Scientist: The target comes from the beta subunit of a bacterial pyruvate dehydrogenase E1 component: MVKNVIMPKVSDVMENGTVASWLKKEGDKVEKGEPLLEIEVEKAIMEIESEYDGYLRKILVKEGETVPVGTILAYITDTLDENIPE

The starting design is a 64-residue minibinder: SFKRIRFRTESSAREFVRLARQQGFRADLLWYERDPRGRWYVYFARAYYRFMNVLYNIIAAVPD

In silico complex, binder last:
Amino acid sequence: MVKNVIMPKVSDVMENGTVASWLKKEGDKVEKGEPLLEIEVEKAIMEIESEYDGYLRKILVKEGETVPVGTILAYITDTLDENIPE
Amino acid sequence: SFKRIRFRTESSAREFVRLARQQGFRADLLWYERDPRGRWYVYFARAYYRFMNVLYNIIAAVPD
Repeated sequence: MVKNVIMPKVSDVMENGTVASWLKKEGDKVEKGEPLLEIEVEKAIMEIESEYDGYLRKILVKEGETVPVGTILAYITDTLDENIPE
Repeated sequence: SFKRIRFRTESSAREFVRLARQQGFRADLLWYERDPRGRWYVYFARAYYRFMNVLYNIIAAVPD
């Protein structure tokens, strides 16, 4: 099953976030609660944990890119041989 | 368990904690420390996520 990693809304006033770094690579196994990426909010960097167990299959938003809250950042799947969107 | 936010300098992390303490966040549930790689983090209890609007405003208020 394909799970979407999204840019989280960490406060009511947040409209956009910047991906500061990815802490995992495409193909890596990830566990729920494991740090997955860092985002820049205001003057600070927050770690974002994976909400899912699985495999990080595709990173859609690169380091340094600013995107709206809710943008799909990556796909996680249960197995490495599942189809992923485009 | 605890979440963390990274600041560029010790002074920014210290000021964040100072302002958070003024808002009533407990010292044993929100503090700063240096990680092994020399980076400055504020750690806070997961239960404090409900107050992220407050914490976000403090991030915006600390000098960089």

Where do they meet?

Colleague: The binder's first strand runs along the target from Ala44 to Glu49, with binder Arg6 pairing backbone to backbone with target Ile45 and forming a salt bridge to target Glu38. The binder's second helix and tail cover target Met46 and the loops around Ser11 and Glu42. All structures here are predictions, and each binding outcome is computed from them rather than measured.

Scientist: The first variant makes two swaps in the binder, Lys3→Tyr and Val62→Gln. Lys3, on the strand, forms a salt bridge with target Glu49, while Val62, in the tail, makes a backbone hydrogen bond to target Lys43. What happens?

Colleague: The pair is predicted to impair binding severely, leaving no reliable placement for the binder. Losing the charge facing Glu49 may matter, but the swaps aren't separated.

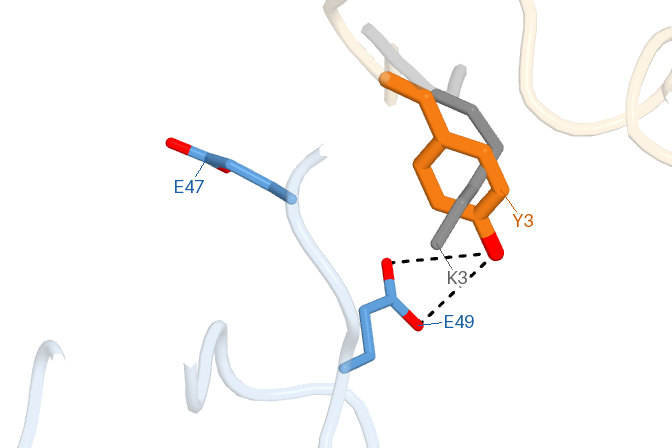
Lys3→Tyr beside target Glu47 and Glu49, with the old side chain gray, the new one orange and target residues blue. Each close-up shows one of several predicted models, with close polar atoms joined by dashes; the text counts only contacts that most of the models share.

Scientist: What about Val54→Arg and Ala61→Arg, on the helix? Val54 has no consistent target contact, and Ala61 just grazes target Lys43.

Colleague: Together they are predicted to impair binding. Arg54 finds no steady partner and Arg61 still only grazes Lys43, so the contacts don't explain the decline.

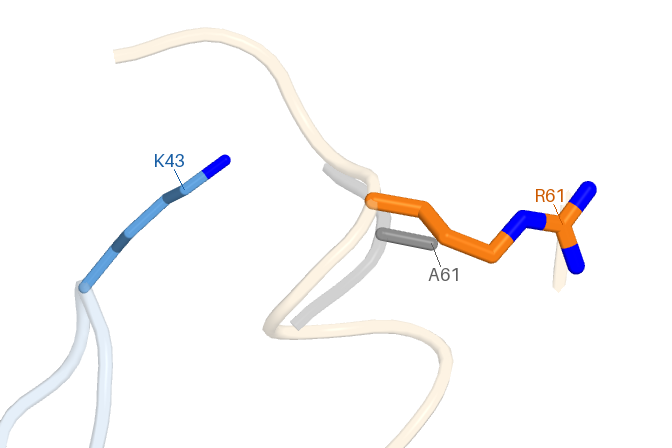
Ala61→Arg beside target Lys43.

Scientist: And Asn53→Gly with Ile59→Lys? On the helix, Asn53 rests against target Ser11 and Asp12, hydrogen bonding to the latter, and Ile59 lies against target Glu42.

Colleague: This variant is predicted to impair binding greatly, and no dependable complex emerges. Glycine removes the hydrogen-bonding side chain and can loosen a helix, while lysine puts charge at a hydrophobic position. Either could be responsible.

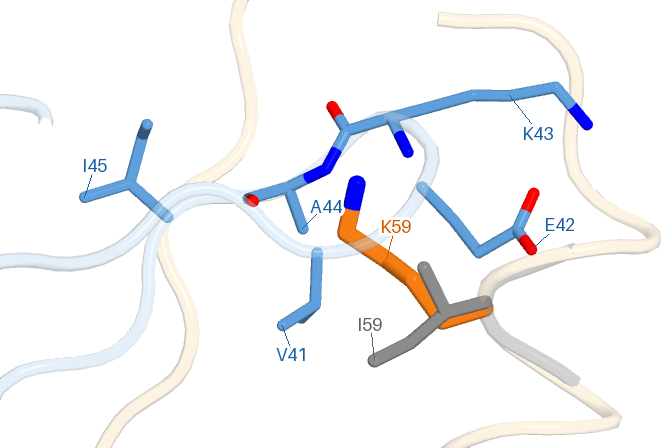
Ile59→Lys, overlaid on the earlier design's pose, with target Val41 through Ile45.

Scientist: How does Lys3→Arg fare alone, at the salt bridge to target Glu49?

Colleague: It is predicted to impair binding sharply. The binder's position becomes uncertain, so there are no contacts to explain why. Keeping the positive charge is apparently not enough here.

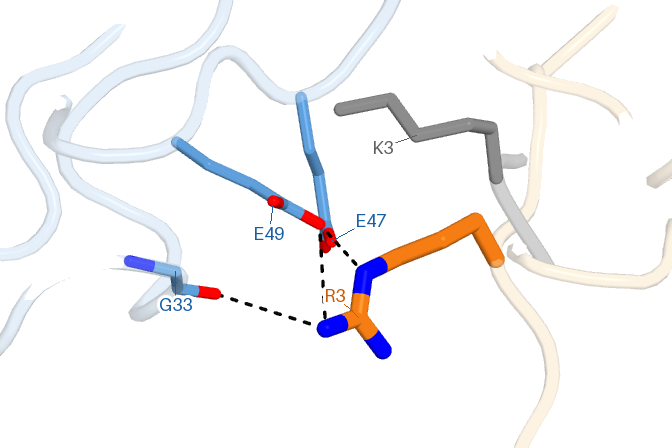
Lys3→Arg with target Gly33, Glu47 and Glu49.

Scientist: Suppose Lys3→Arg comes with Ile5→Leu. Lys3 pairs with target Glu49, and Ile5, on the same face of the strand, touches target Met46.

Colleague: That combination is predicted to improve binding and becomes the current lead. Arg3 lies against Glu49, keeps the salt bridge and hydrogen bonds to the backbone of target Glu47. Leu5 still meets Met46. Elsewhere, binder Tyr56 gains a hydrogen bond to target Glu42, and binder Ile59 gains contact with target Val41 and Lys43. Only leucine distinguishes this from the previous variant, so its different branching may let the strand settle in a way that suits arginine. Its effect without Arg3 is unknown.

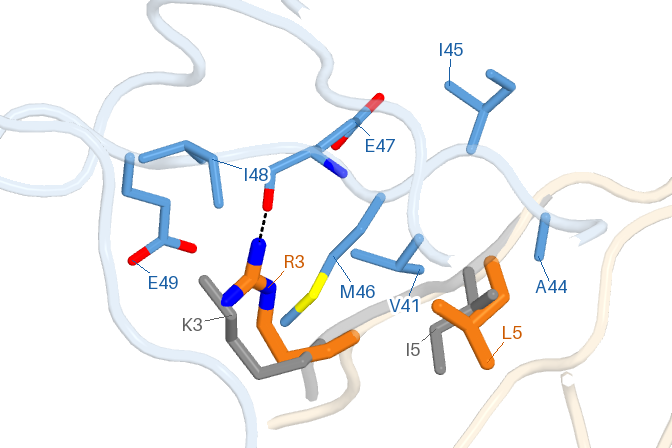
Lys3→Arg and Ile5→Leu with target Val41 and Ala44 through Glu49.

Scientist: With both carried forward, what does Ile59→Arg do? Ile59 now nestles against target Val41, Glu42, Lys43 and Ala44.

Colleague: It is predicted to impair binding heavily, with no trustworthy docking. Despite the nearby glutamate, this spot probably needs a compact hydrocarbon side chain against the target's turn.

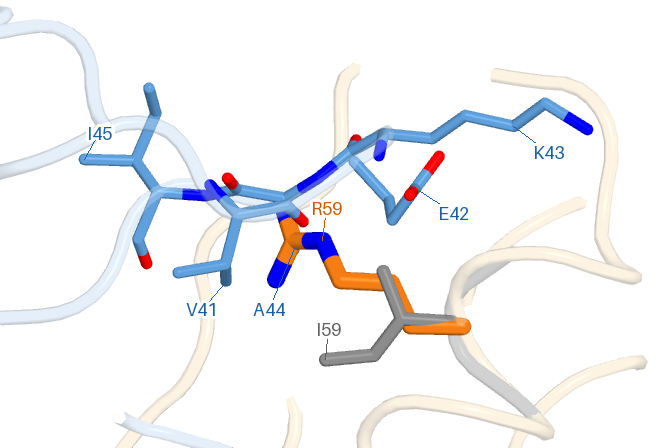
Ile59→Arg, overlaid on the earlier design's pose, with target Val41 through Ile45.

Scientist: And Leu5→Lys, where leucine touches target Met46?

Colleague: Lysine is predicted to impair binding drastically, and the complex has no clear arrangement. A charged group is probably a poor neighbor for the nonpolar methionine, since burying it means stripping away water.

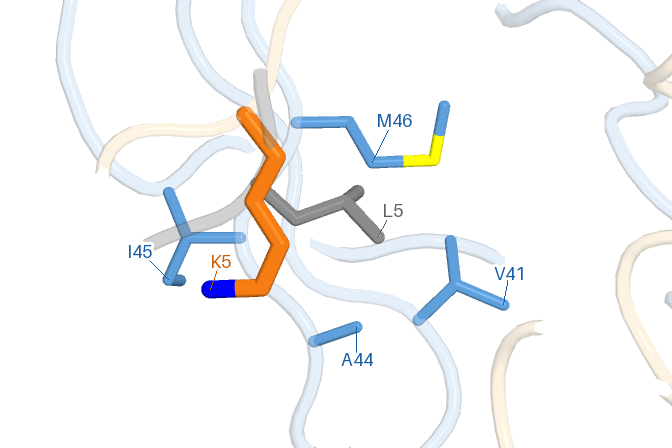
Leu5→Lys with target Val41, Ala44, Ile45 and Met46.

Scientist: Take Arg4→His with Phe7→Tyr, both on the strand. Arg4 lies along target Glu47 in a salt bridge, and Phe7 covers target Ala44.

Colleague: These swaps are predicted to impair binding by a wide margin. No convincing bound structure remains. Histidine, shorter and mostly neutral, may lose the salt bridge, and tyrosine's hydroxyl may suit a nonpolar patch poorly, but their shares are unknown.

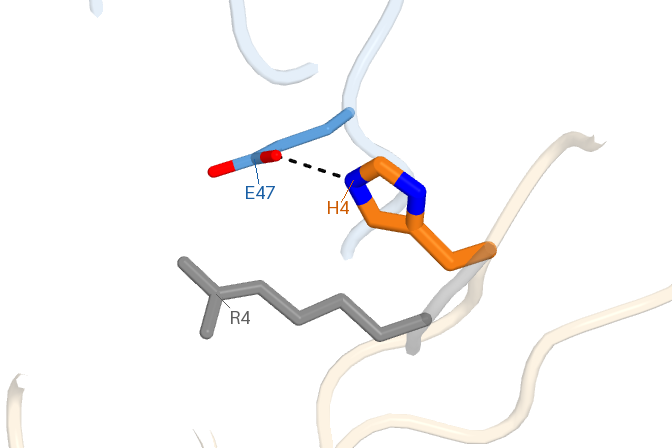
Arg4→His beside target Glu47.

Scientist: What about Tyr49→Met? That binder tyrosine reaches from the helix to target Met46.

Colleague: The swap is predicted to improve binding, so it joins Arg3 and Leu5 in the current lead. Met49 keeps the Met46 contact, while binder Asn53 goes from resting against target Ser11 to hydrogen bonding with it. A flexible, nonpolar chain may fit around the target's methionine more easily than a rigid ring does.

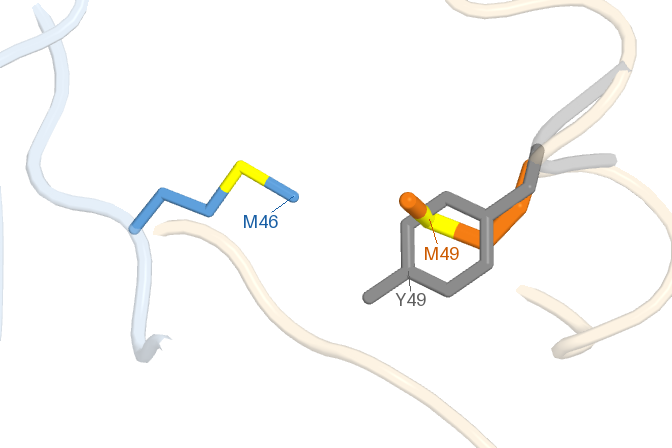
Tyr49→Met beside target Met46.

Scientist: Next is Arg4→Asn with Pro63→Val. Arg4 has its salt bridge to target Glu47, and Pro63, in the tail, only brushes target Lys43.

Colleague: They are predicted to impair binding severely, and the binder cannot be placed with confidence. Both variants that replace Arg4 fare badly, which suggests its charge and reach matter, though each carries another swap.

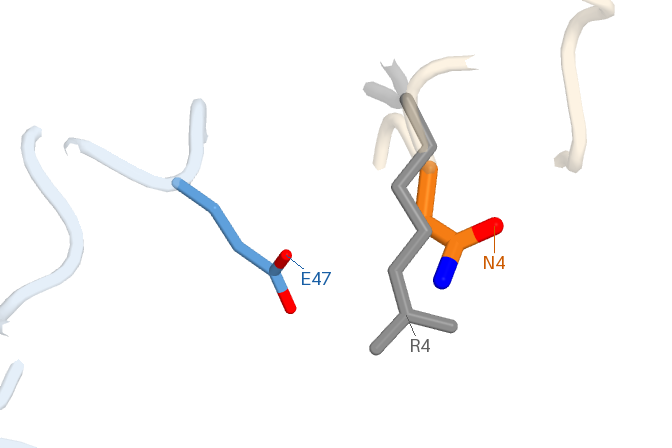
Arg4→Asn beside target Glu47.

Scientist: How about Asn53→Ser and Ala60→Val? Asn53 hydrogen bonds to target Ser11 and Asp12. Ala60, near the helix's end, touches target Glu42 and makes a backbone hydrogen bond to target Lys43.

Colleague: This pair is predicted to impair binding. Val60 keeps alanine's contacts, but Ser53 merely skims Ser11. Binder Tyr56 loses target Met14 and binder Ile59 loses Glu42, although binder Met52 settles against target Val10. Serine seems too short to maintain asparagine's hydrogen bonds, though valine may contribute to the decline.

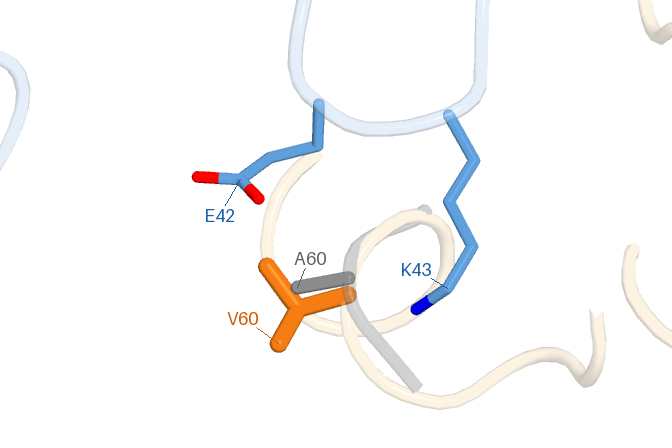
Ala60→Val with target Glu42 and Lys43.

Scientist: What follows from Arg3→Lys with Phe7→Asp? Arg3 holds target Glu49 and the Glu47 backbone, and Phe7 sits on target Ala44.

Colleague: The variant is predicted to impair binding greatly, without a credible bound arrangement. Aspartate replaces a hydrophobic ring with negative charge near an acidic target, and lysine may give up the backbone hydrogen bond. Both are plausible costs.

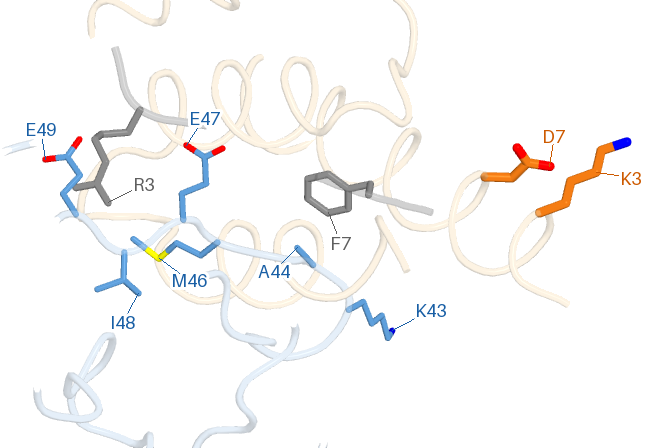
Arg3→Lys and Phe7→Asp, overlaid on the earlier design's pose, with target Lys43, Ala44 and Met46 through Glu49.

Scientist: And Leu5→Met with Phe7→Tyr, where the old residues meet target Met46 and Ala44 respectively?

Colleague: Those are predicted to impair binding markedly, falling far below the current lead. Both contacts survive, and Tyr7 also reaches target Lys43. However, binder Met49 leaves Met46, binder Asn53 touches target Ser11 without hydrogen bonding, and binder Tyr56 loses its hydrogen bond to target Glu42. One or both strand swaps may shift how the helix sits.

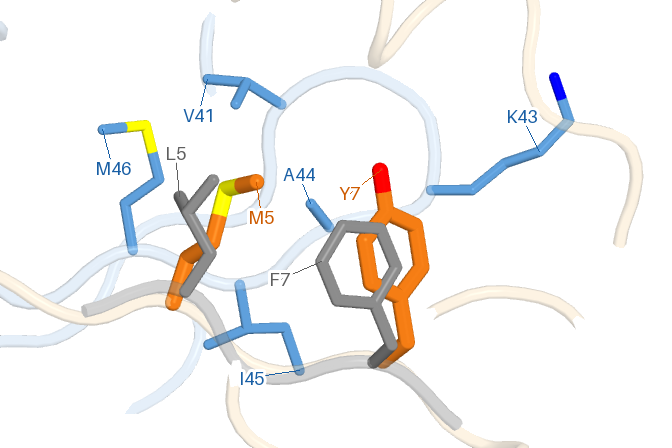
Leu5→Met and Phe7→Tyr with target Val41 and Lys43 through Met46.

Scientist: What does Ile59→Trp do, at the contact with target Val41 through Ala44?

Colleague: Tryptophan is predicted to impair binding sharply, leaving the docking unresolved. Taken with the arginine result, this suggests that space is limited and hydrophobic character alone isn't enough.

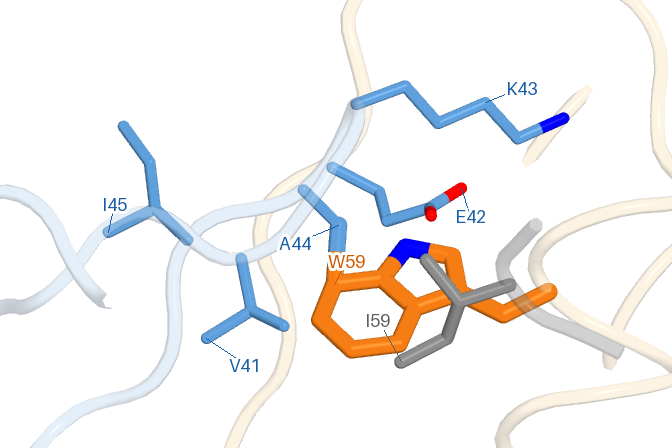
Ile59→Trp with target Val41 through Ile45.

Scientist: And next door, Ala60→Arg? Alanine touches target Glu42, with a backbone hydrogen bond to target Lys43.

Colleague: Predicted binding is essentially unchanged, and the current lead keeps alanine. Arg60 retains both contacts and adds a salt bridge to Glu42, while binder Tyr56 loses target Val41. The changes may cancel, or the bridge may be too exposed to water to add much.

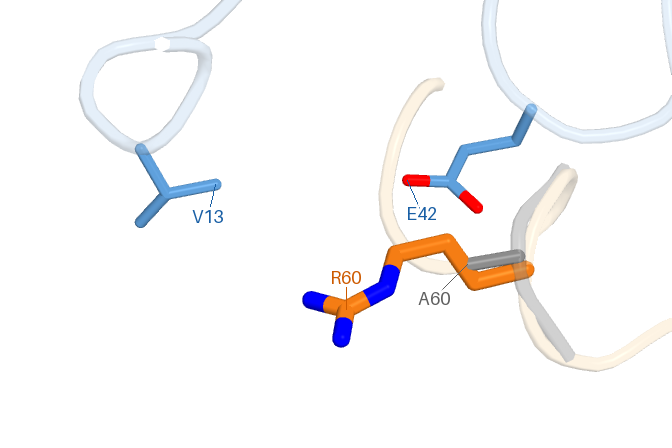
Ala60→Arg with target Val13 and Glu42.

Scientist: Consider Arg46→Asn and Tyr56→Thr, on the helix. Binder Arg46 forms a salt bridge with target Glu49. Tyr56 spans target Ser11, Val13, Met14, Val41 and Glu42, hydrogen bonding to the last.

Colleague: In combination they are predicted to impair binding. Asn46 has no stable partner, and Thr56 reaches only Ser11 and Val41. Binder Asn53 trades its Ser11 hydrogen bond for simple contact, while binder Asp64 gains a salt bridge to target Lys43. Losing the Glu49 bridge, the ring's broad coverage or both probably outweighs that gain.

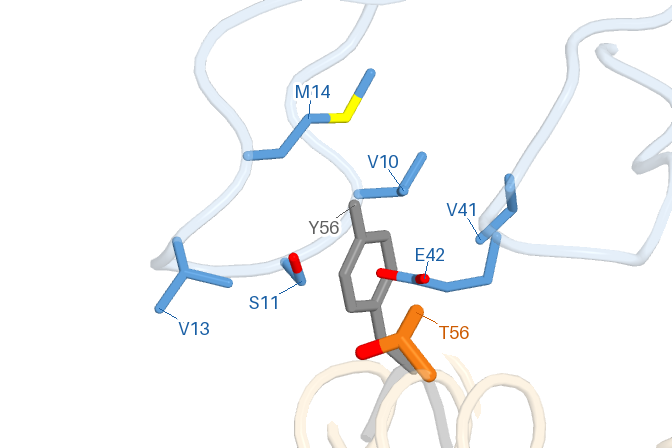
Tyr56→Thr with target Val10, Ser11, Val13, Met14, Val41 and Glu42.

Scientist: What about Met52→Val? In the current lead, this helix residue makes only glancing contact with target Val10.

Colleague: Valine is predicted to impair binding severely. It grazes target Val10 and Met46, while binder Asn53 loses its hydrogen bond to target Ser11 and binder Tyr56 loses target Met14. Methionine may support those neighbors in a way that short, branched valine, which is less suited to helices, cannot.

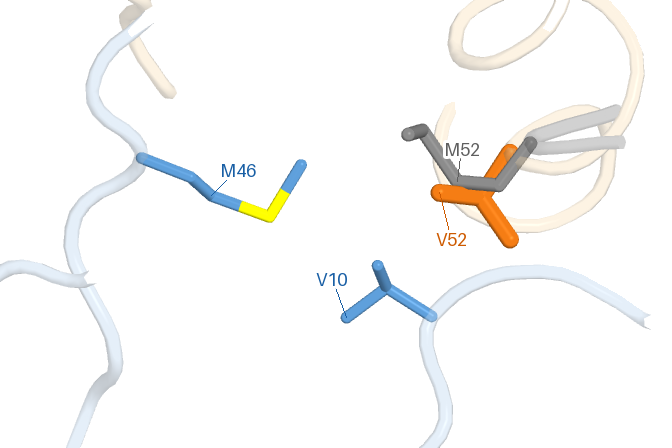
Met52→Val with target Val10 and Met46.

Scientist: And Pro63→Gln, where the tail lightly touches target Lys43?

Colleague: It is predicted to impair binding. Gln63 makes no lasting target contact. So faint a lost touch explains little, but proline's rigidity may help hold the tail in place.

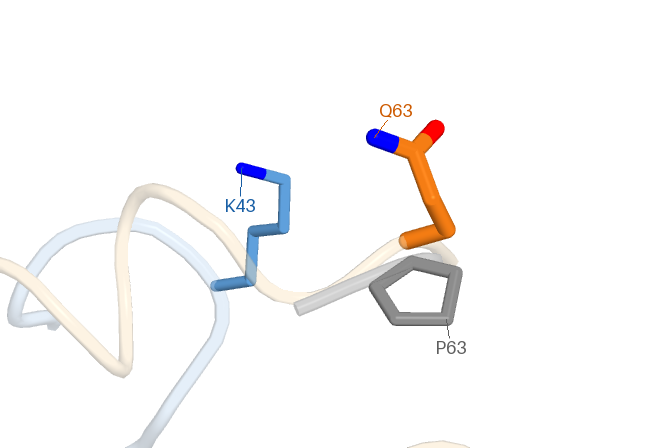
Pro63→Gln beside target Lys43.

Scientist: Which design comes out best overall?

Colleague: The one carrying Lys3→Arg, Ile5→Leu and Tyr49→Met. Together these are predicted to improve binding greatly over the start, with a confidently modelled interface. Its sequence is: SFRRLRFRTESSAREFVRLARQQGFRADLLWYERDPRGRWYVYFARAYMRFMNVLYNIIAAVPD

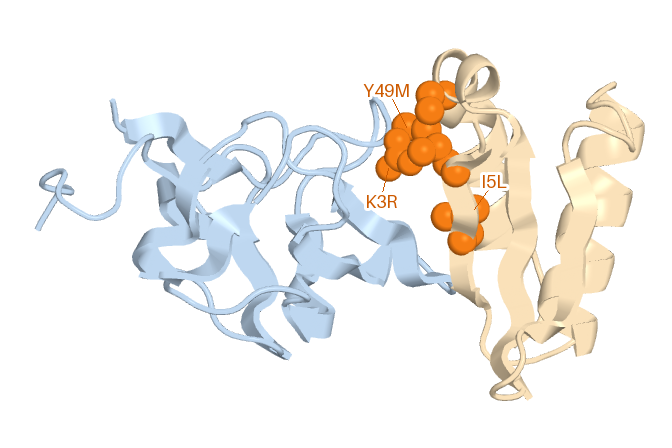
The whole final complex, with the target pale blue, the binder pale orange and side chains that differ from the start as orange spheres.

Scientist: So what does this target want from a binder?

Colleague: The predictions favor positive side chains facing its acidic strands: binder Arg3 and Arg46 at target Glu49, Arg4 at target Glu47, and Arg6 at target Glu38, with backbone pairing to target Ile45. Arg3 is favored with Leu5 beside it, but not with Ile5. Nonpolar contacts need the proper shape, with binder Leu5 and Met49 around target Met46, Phe7 on target Ala44, and a compact Ile59 against the target's turn.

At the target's loops, they favor the binder's hydrogen-bonding Asn53, the broad ring of Tyr56, and backbone hydrogen bonds from positions 60 and 62. Position 60 accepts alanine or arginine. Binder Met52 and Pro63 are worth keeping despite their light contacts. The predictions argue against lysine at 5, arginine or tryptophan at 59, and assuming that extra positive charge will help. Less certainly, since those swaps come in pairs, they also disfavor removing the charge at 4, adding polarity at 7, and shortening the side chains at 53 and 56.